Q: The target is a minor capsid protein from Lachnospiraceae.

Target sequence: MVIPKPPIETLVDEMVYEQITEKDDYQRPMYAAPVTISNVRIDRTTKYSYTSGGRDILYNAVIFCYSGMTTPLQDFITESRVTFDGQEHIITNVLKNHEPYSDAIYSIELEVV

Starting binder: SGQYMVEFAKEQLEEVKKLNIPKKENLVKILEAYIKLWEEIVELFSSEKEINAKIFQAHHEFYKAIAAGYPKDKVDELYKKVKKKVLGQ

A: Every structure and binding effect described here is a computational prediction, not a measurement.

Q: Suppose F56->E is introduced into the binder. What happens to binding?

A: It probably weakens. F56, on helix 3, lies against target P6, T10, L11, R41, F64 and Y66. Glutamate holds no steady contact and the binder sits differently, suggesting that a charge suits this largely hydrophobic patch poorly. The starting design remains the incumbent, the best so far.

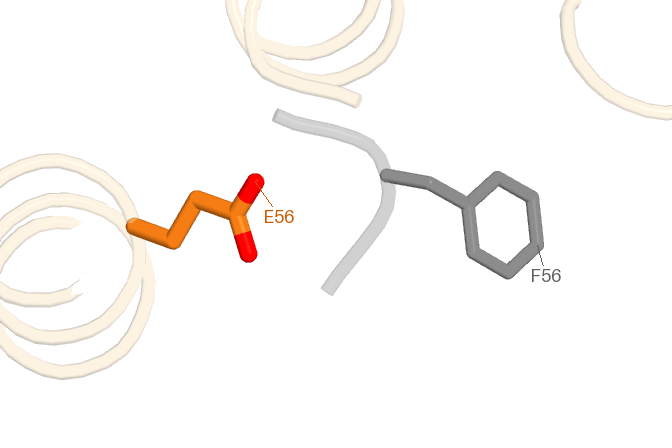
F56->E, with the old binder overlaid on the new pose, has the old side chain gray and the new orange; target residues, blue elsewhere, are too distant to draw. Dashes in these pictures mark polar contacts in a single prediction; the text follows the consensus of the predictions, so the two can differ.

Q: Does I21->R + I66->M make the association less stable?

A: Yes, it is predicted to be less stable. Loop residue 21 keeps target V2 and adds Y101, while residue 66 on helix 3 still meets target I3. These contacts don't explain the decline.

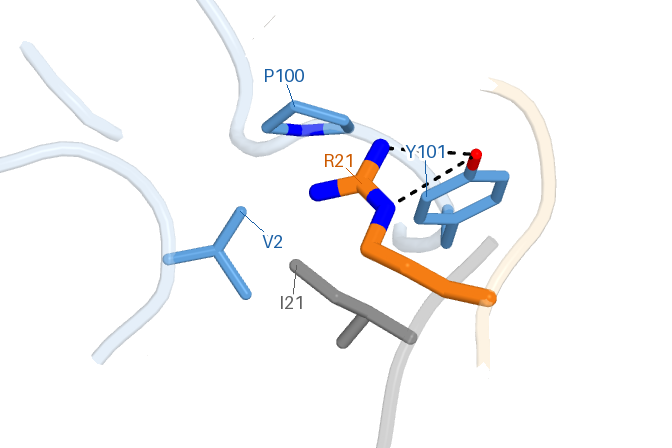
I21->R beside target V2, P100 and Y101.

Q: Is Q12->L + Y63->L an upgrade or a downgrade?

A: A large predicted downgrade. Q12 on helix 1 touches target P4, and Y63 on helix 3 covers target I3, N97 and Y106. With both leucines, the binder cannot be placed reliably. Losing the aromatic ring may matter, but either mutation could be responsible.

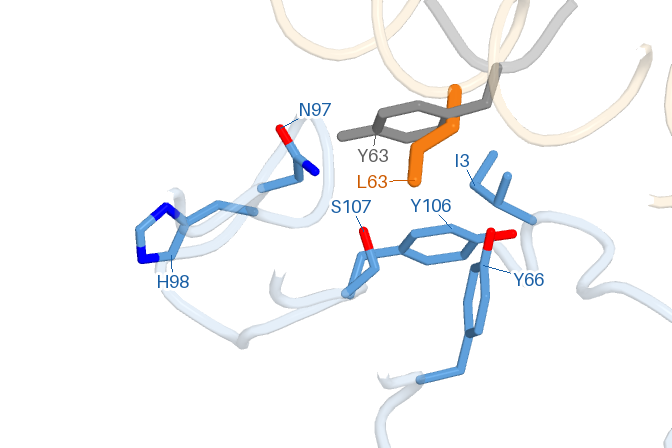
Y63->L near target I3, N97 and Y106.

Q: Say whether F56->M raises binding.

A: It doesn't; predicted binding falls sharply, and no dependable pose emerges. Methionine is hydrophobic but flexible, so the patch around target F64 and Y66 seems to need the ring's shape too.

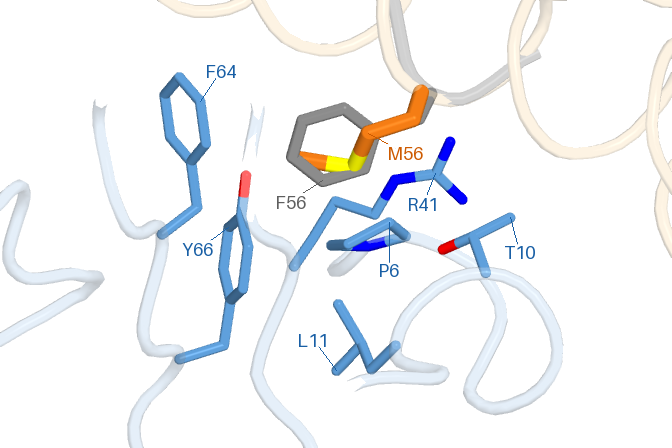
F56->M among target P6, R41, F64 and Y66.

Q: Is F8->Y + Y63->F bad news for binding?

A: No, the prediction is good news, and this becomes the incumbent. F8 on helix 1 has no steady contact, whereas Y8 hydrogen-bonds to the backbone of target K5 and rests on P7. F63 keeps target I3, N97 and Y106 without a hydroxyl, and binder I55 gains target T10. The new bond may help, though neither mutation is isolated.

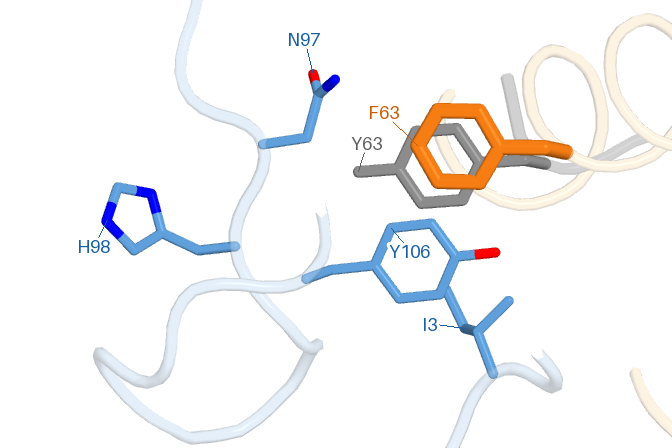
Y63->F beside target I3, N97 and Y106.

Q: Is V16->Y + L19->A a stronger binder?

A: No, it is predicted to be far weaker. On helix 1, Y16 keeps valine's contact with target P4, adding M1 and a hydrogen bond to the V2 backbone. Loop residue 19 only grazes the target either way. But binder Y8 loses target K5 and P7, and binder Q12 loses target P4, so the bulkier ring may displace its neighbours.

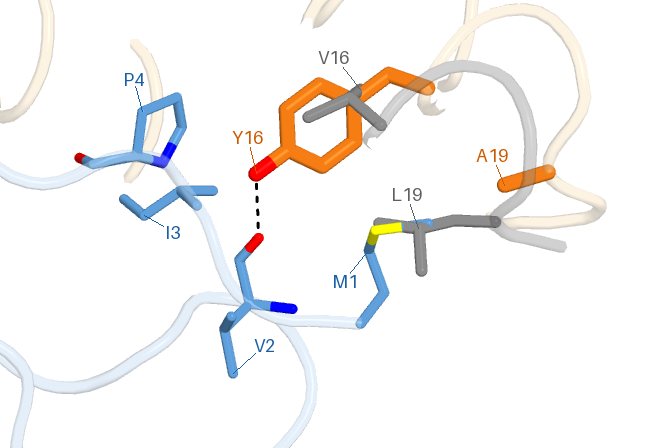
V16->Y + L19->A along target M1, V2, I3 and P4.

Q: Suppose the binder takes Q12->W + I66->E. What happens?

A: Binding probably weakens greatly. The two positions still touch target P4 and I3 respectively. Binder K64 gains a salt bridge to target E109, and binder F63 reaches P4. However, binder Y8 loses its hydrogen bond, and binder V16 and I55 lose target P4 and P7. Tryptophan's bulk or a charge against hydrophobic I3 could be the cause.

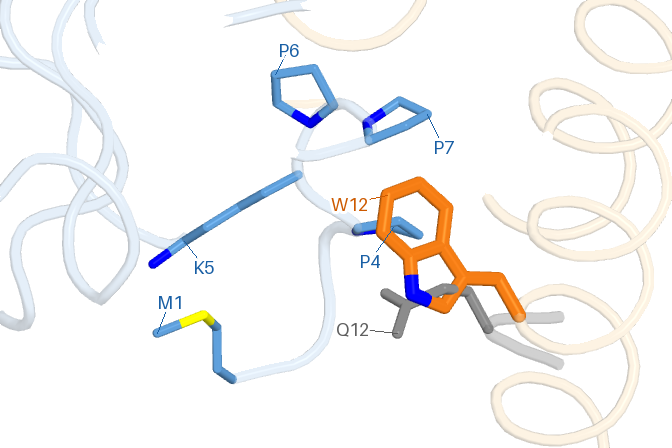
Q12->W near target P4, K5, P6 and P7.

Q: Does V16->A + L27->S make the association less stable?

A: Yes, far less stable in the prediction. Residue 16 lets go of target P4, and residue 27 on helix 2 goes from resting against target V2 to skimming it. Both smaller side chains plausibly leave the target's nonpolar N-terminal stretch less covered.

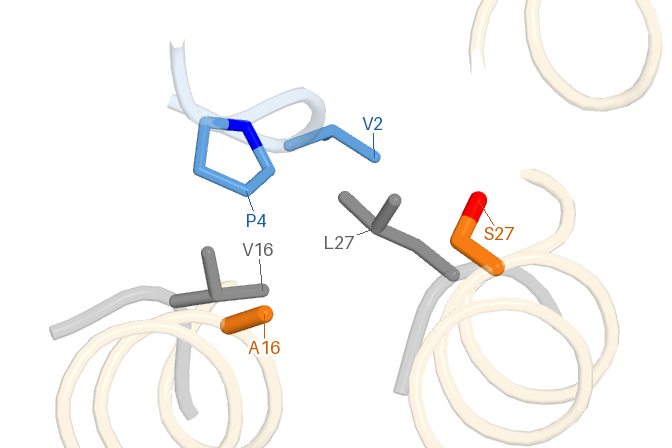
V16->A + L27->S beside target V2 and P4.

Q: Is N52->L an upgrade or a downgrade?

A: A predicted upgrade, and the new incumbent. N52 on helix 3 hydrogen-bonds to the backbone of target E9 and touches T10. Leucine gives up the bond and lies against both, while binder I21 loses target V2. Nonpolar packing appears worth more here than that bond.

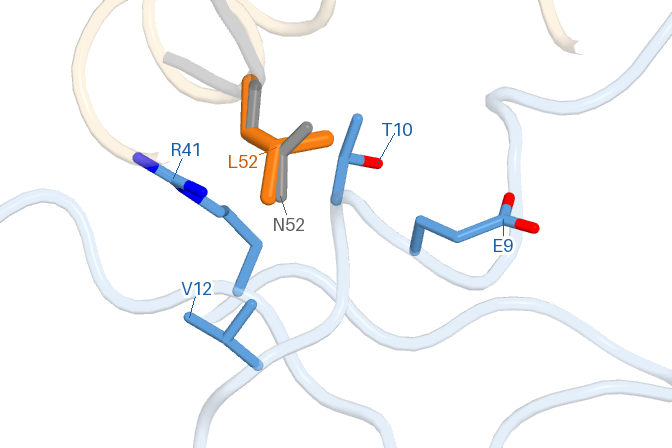
N52->L near target E9, T10 and R41.

Q: Say whether M5->L + A67->Q raises binding.

A: It does, as modelled, and both join the incumbent. Residue 5 on helix 1 keeps target P7. On helix 3, where alanine makes no lasting contact, Q67 hydrogen-bonds to target N97. That longer polar reach is a plausible reason, though the leucine may contribute.

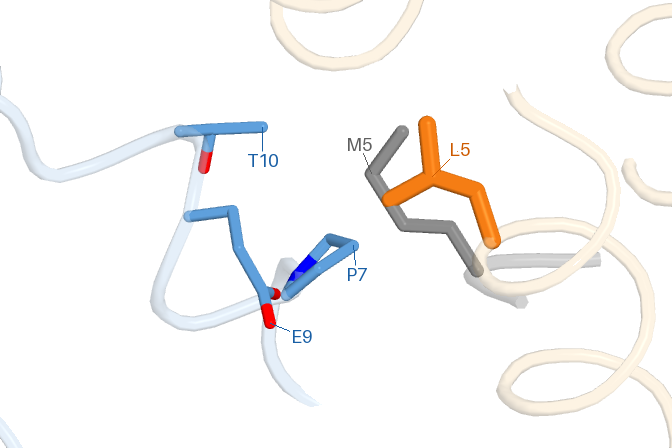
M5->L beside target P7, E9 and T10.

Q: Is L5->M + F56->M bad news for binding?

A: Yes, the prediction is very bad news. Residue 5 still touches target P7, but M56 keeps only target P6 and T10, losing R41, F64 and Y66. The pose shifts, and binder V16 leaves target P4. This fits the damage from F56->M alone.

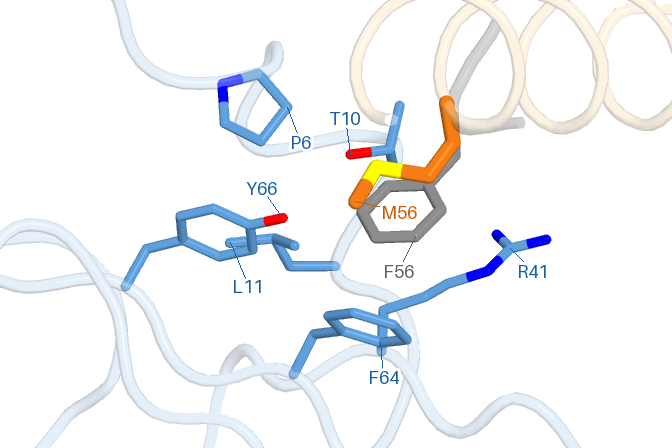
F56->M with target P6, T10, R41, F64 and Y66.

Q: Is Y8->F + L52->M a stronger binder?

A: No, it is expected to be weaker. Without its hydroxyl, residue 8 loses the bond to target K5 and its contacts with P6 and P7. M52 meets target E9 and T10 as leucine does, making position 8 the likelier cause.

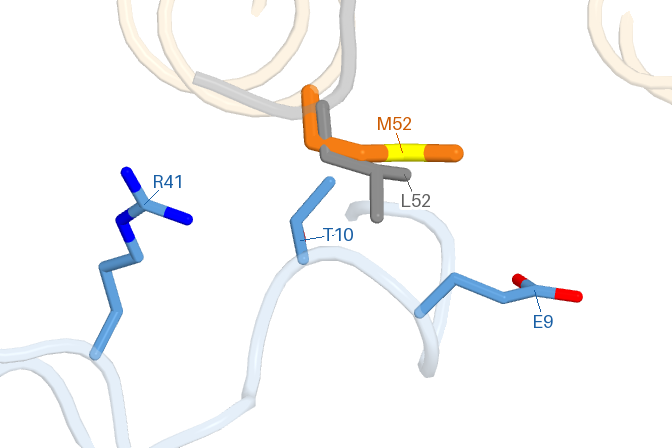
L52->M near target E9, T10 and R41.

Q: Suppose P22->L + L52->G is introduced. What happens to binding?

A: It probably weakens. Loop residue 22 keeps both its packing and its backbone hydrogen bond with target Y101. Glycine, lacking a side chain, gives up leucine's hold on target E9 and T10 and merely brushes T10 and R41. It may also loosen helix 3.

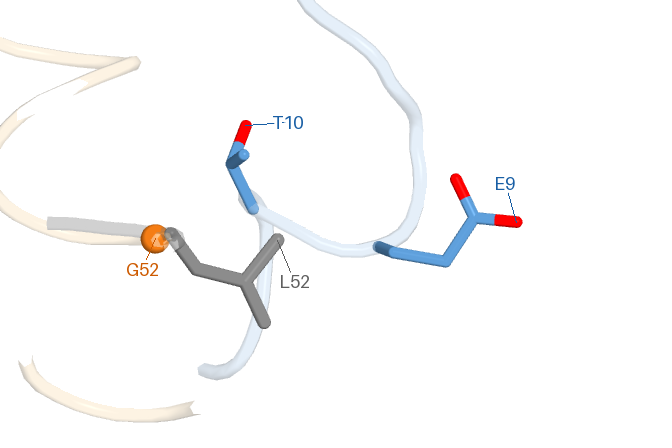
L52->G beside target E9 and T10.

Q: Does P22->D + F56->Q make the association less stable?

A: Yes, it is predicted to be much less stable. The incumbent's P22 holds target Y101 and its F56 covers the hydrophobic patch, but this design has no trustworthy pose. Losing the ring again could suffice, though aspartate's share is unknown.

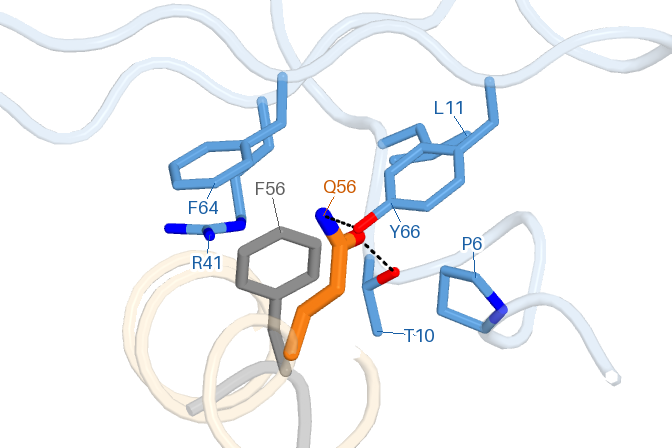
F56->Q among target P6, R41, F64 and Y66.

Q: Is E11->K + Y34->K an upgrade or a downgrade?

A: A computed upgrade, and it becomes the incumbent. Neither position, on helices 1 and 2 respectively, steadily touches the target before or after. The hydrogen bond to the target K5 backbone passes from binder Y8 to Q12, but the contacts don't clearly explain the gain.

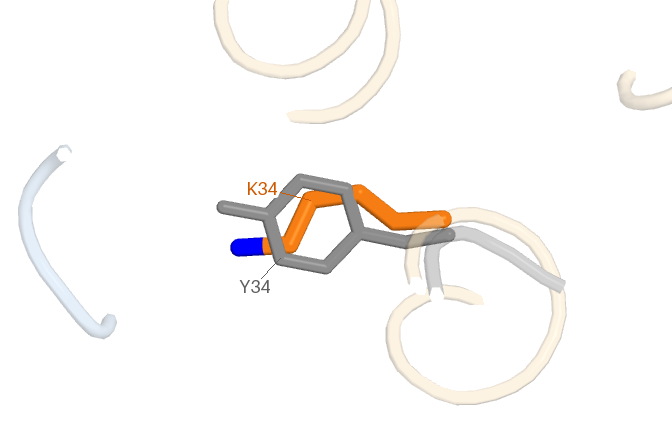
Y34->K, with no target residue near enough to draw.

Q: Say whether A53->I + F56->Y raises binding.

A: It doesn't; predicted binding drops. Residue 53 on helix 3 only grazes target R41 either way. Y56 keeps phenylalanine's contacts and adds a hydrogen bond to target Y66, while binder I55 loses target T10. Either larger side chain may disturb the fit.

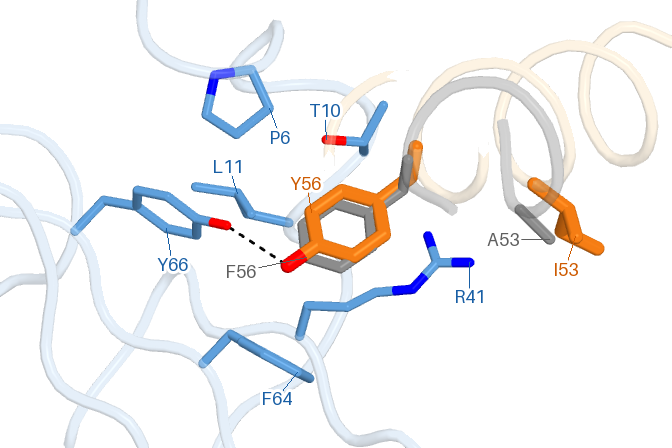
A53->I + F56->Y near target T10, R41, F64 and Y66.

Q: Is Q12->R + H59->T bad news for binding?

A: No, the prediction is neither good nor bad, so the incumbent stays. R12 keeps target P4 but loses the K5 bond. On helix 3, T59 keeps target P6 but drops histidine's contact with K5 and hydrogen bond to Y106. Binder F56 gains target L11 as binder I55 loses target T10. Why the lost bonds cost so little is unclear.

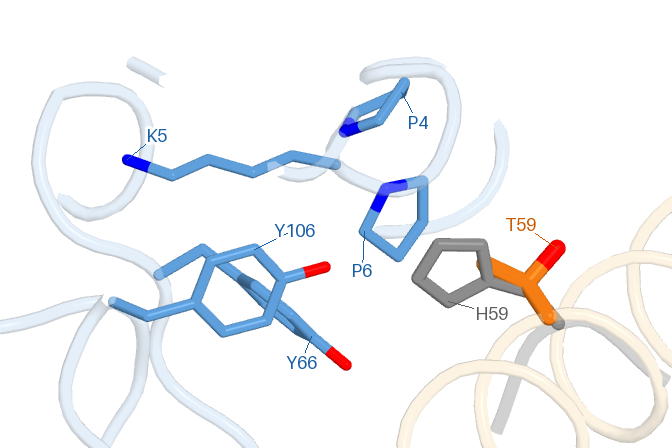
H59->T beside target K5, P6 and Y106.

Q: Which design is best overall?

A: The one carrying M5->L + F8->Y + E11->K + Y34->K + N52->L + Y63->F + A67->Q. It is predicted to bind far better than the start, with a confidently modelled interface.

Final sequence: SGQYLVEYAKKQLEEVKKLNIPKKENLVKILEAKIKLWEEIVELFSSEKEILAKIFQAHHEFFKAIQAGYPKDKVDELYKKVKKKVLGQ

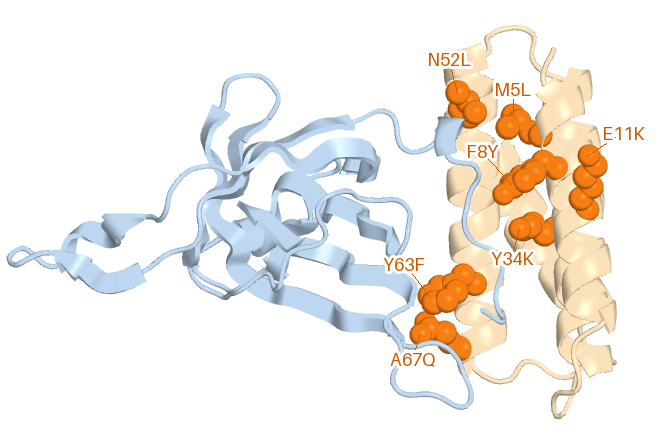
The final complex, with the target pale blue, the binder pale orange and the mutated side chains as orange spheres.

Q: What does this target want from a binder?

A: The predictions most clearly favor phenylalanine at binder position 56, against target P6, T10, R41, F64 and Y66. Along the same helix they favor leucine at 52 over target E9 and T10. Paired mutations also point to an aromatic ring at 63 on target I3 and Y106, isoleucine at 66 on I3, and glutamine at 67 bonding to target N97.

The target's proline-rich N-terminal stretch appears to want close nonpolar cover, as from binder L5 and V16, and a hydrogen bond to its K5 backbone from binder position 8 or 12, although one design loses that bond at no evident cost.

The predictions disfavor every tried replacement of F56, and designs that shrink or enlarge V16, or carry glycine at 52, leucine at 63 or glutamate at 66. An added hydrogen bond or salt bridge may not repay the packing lost alongside it.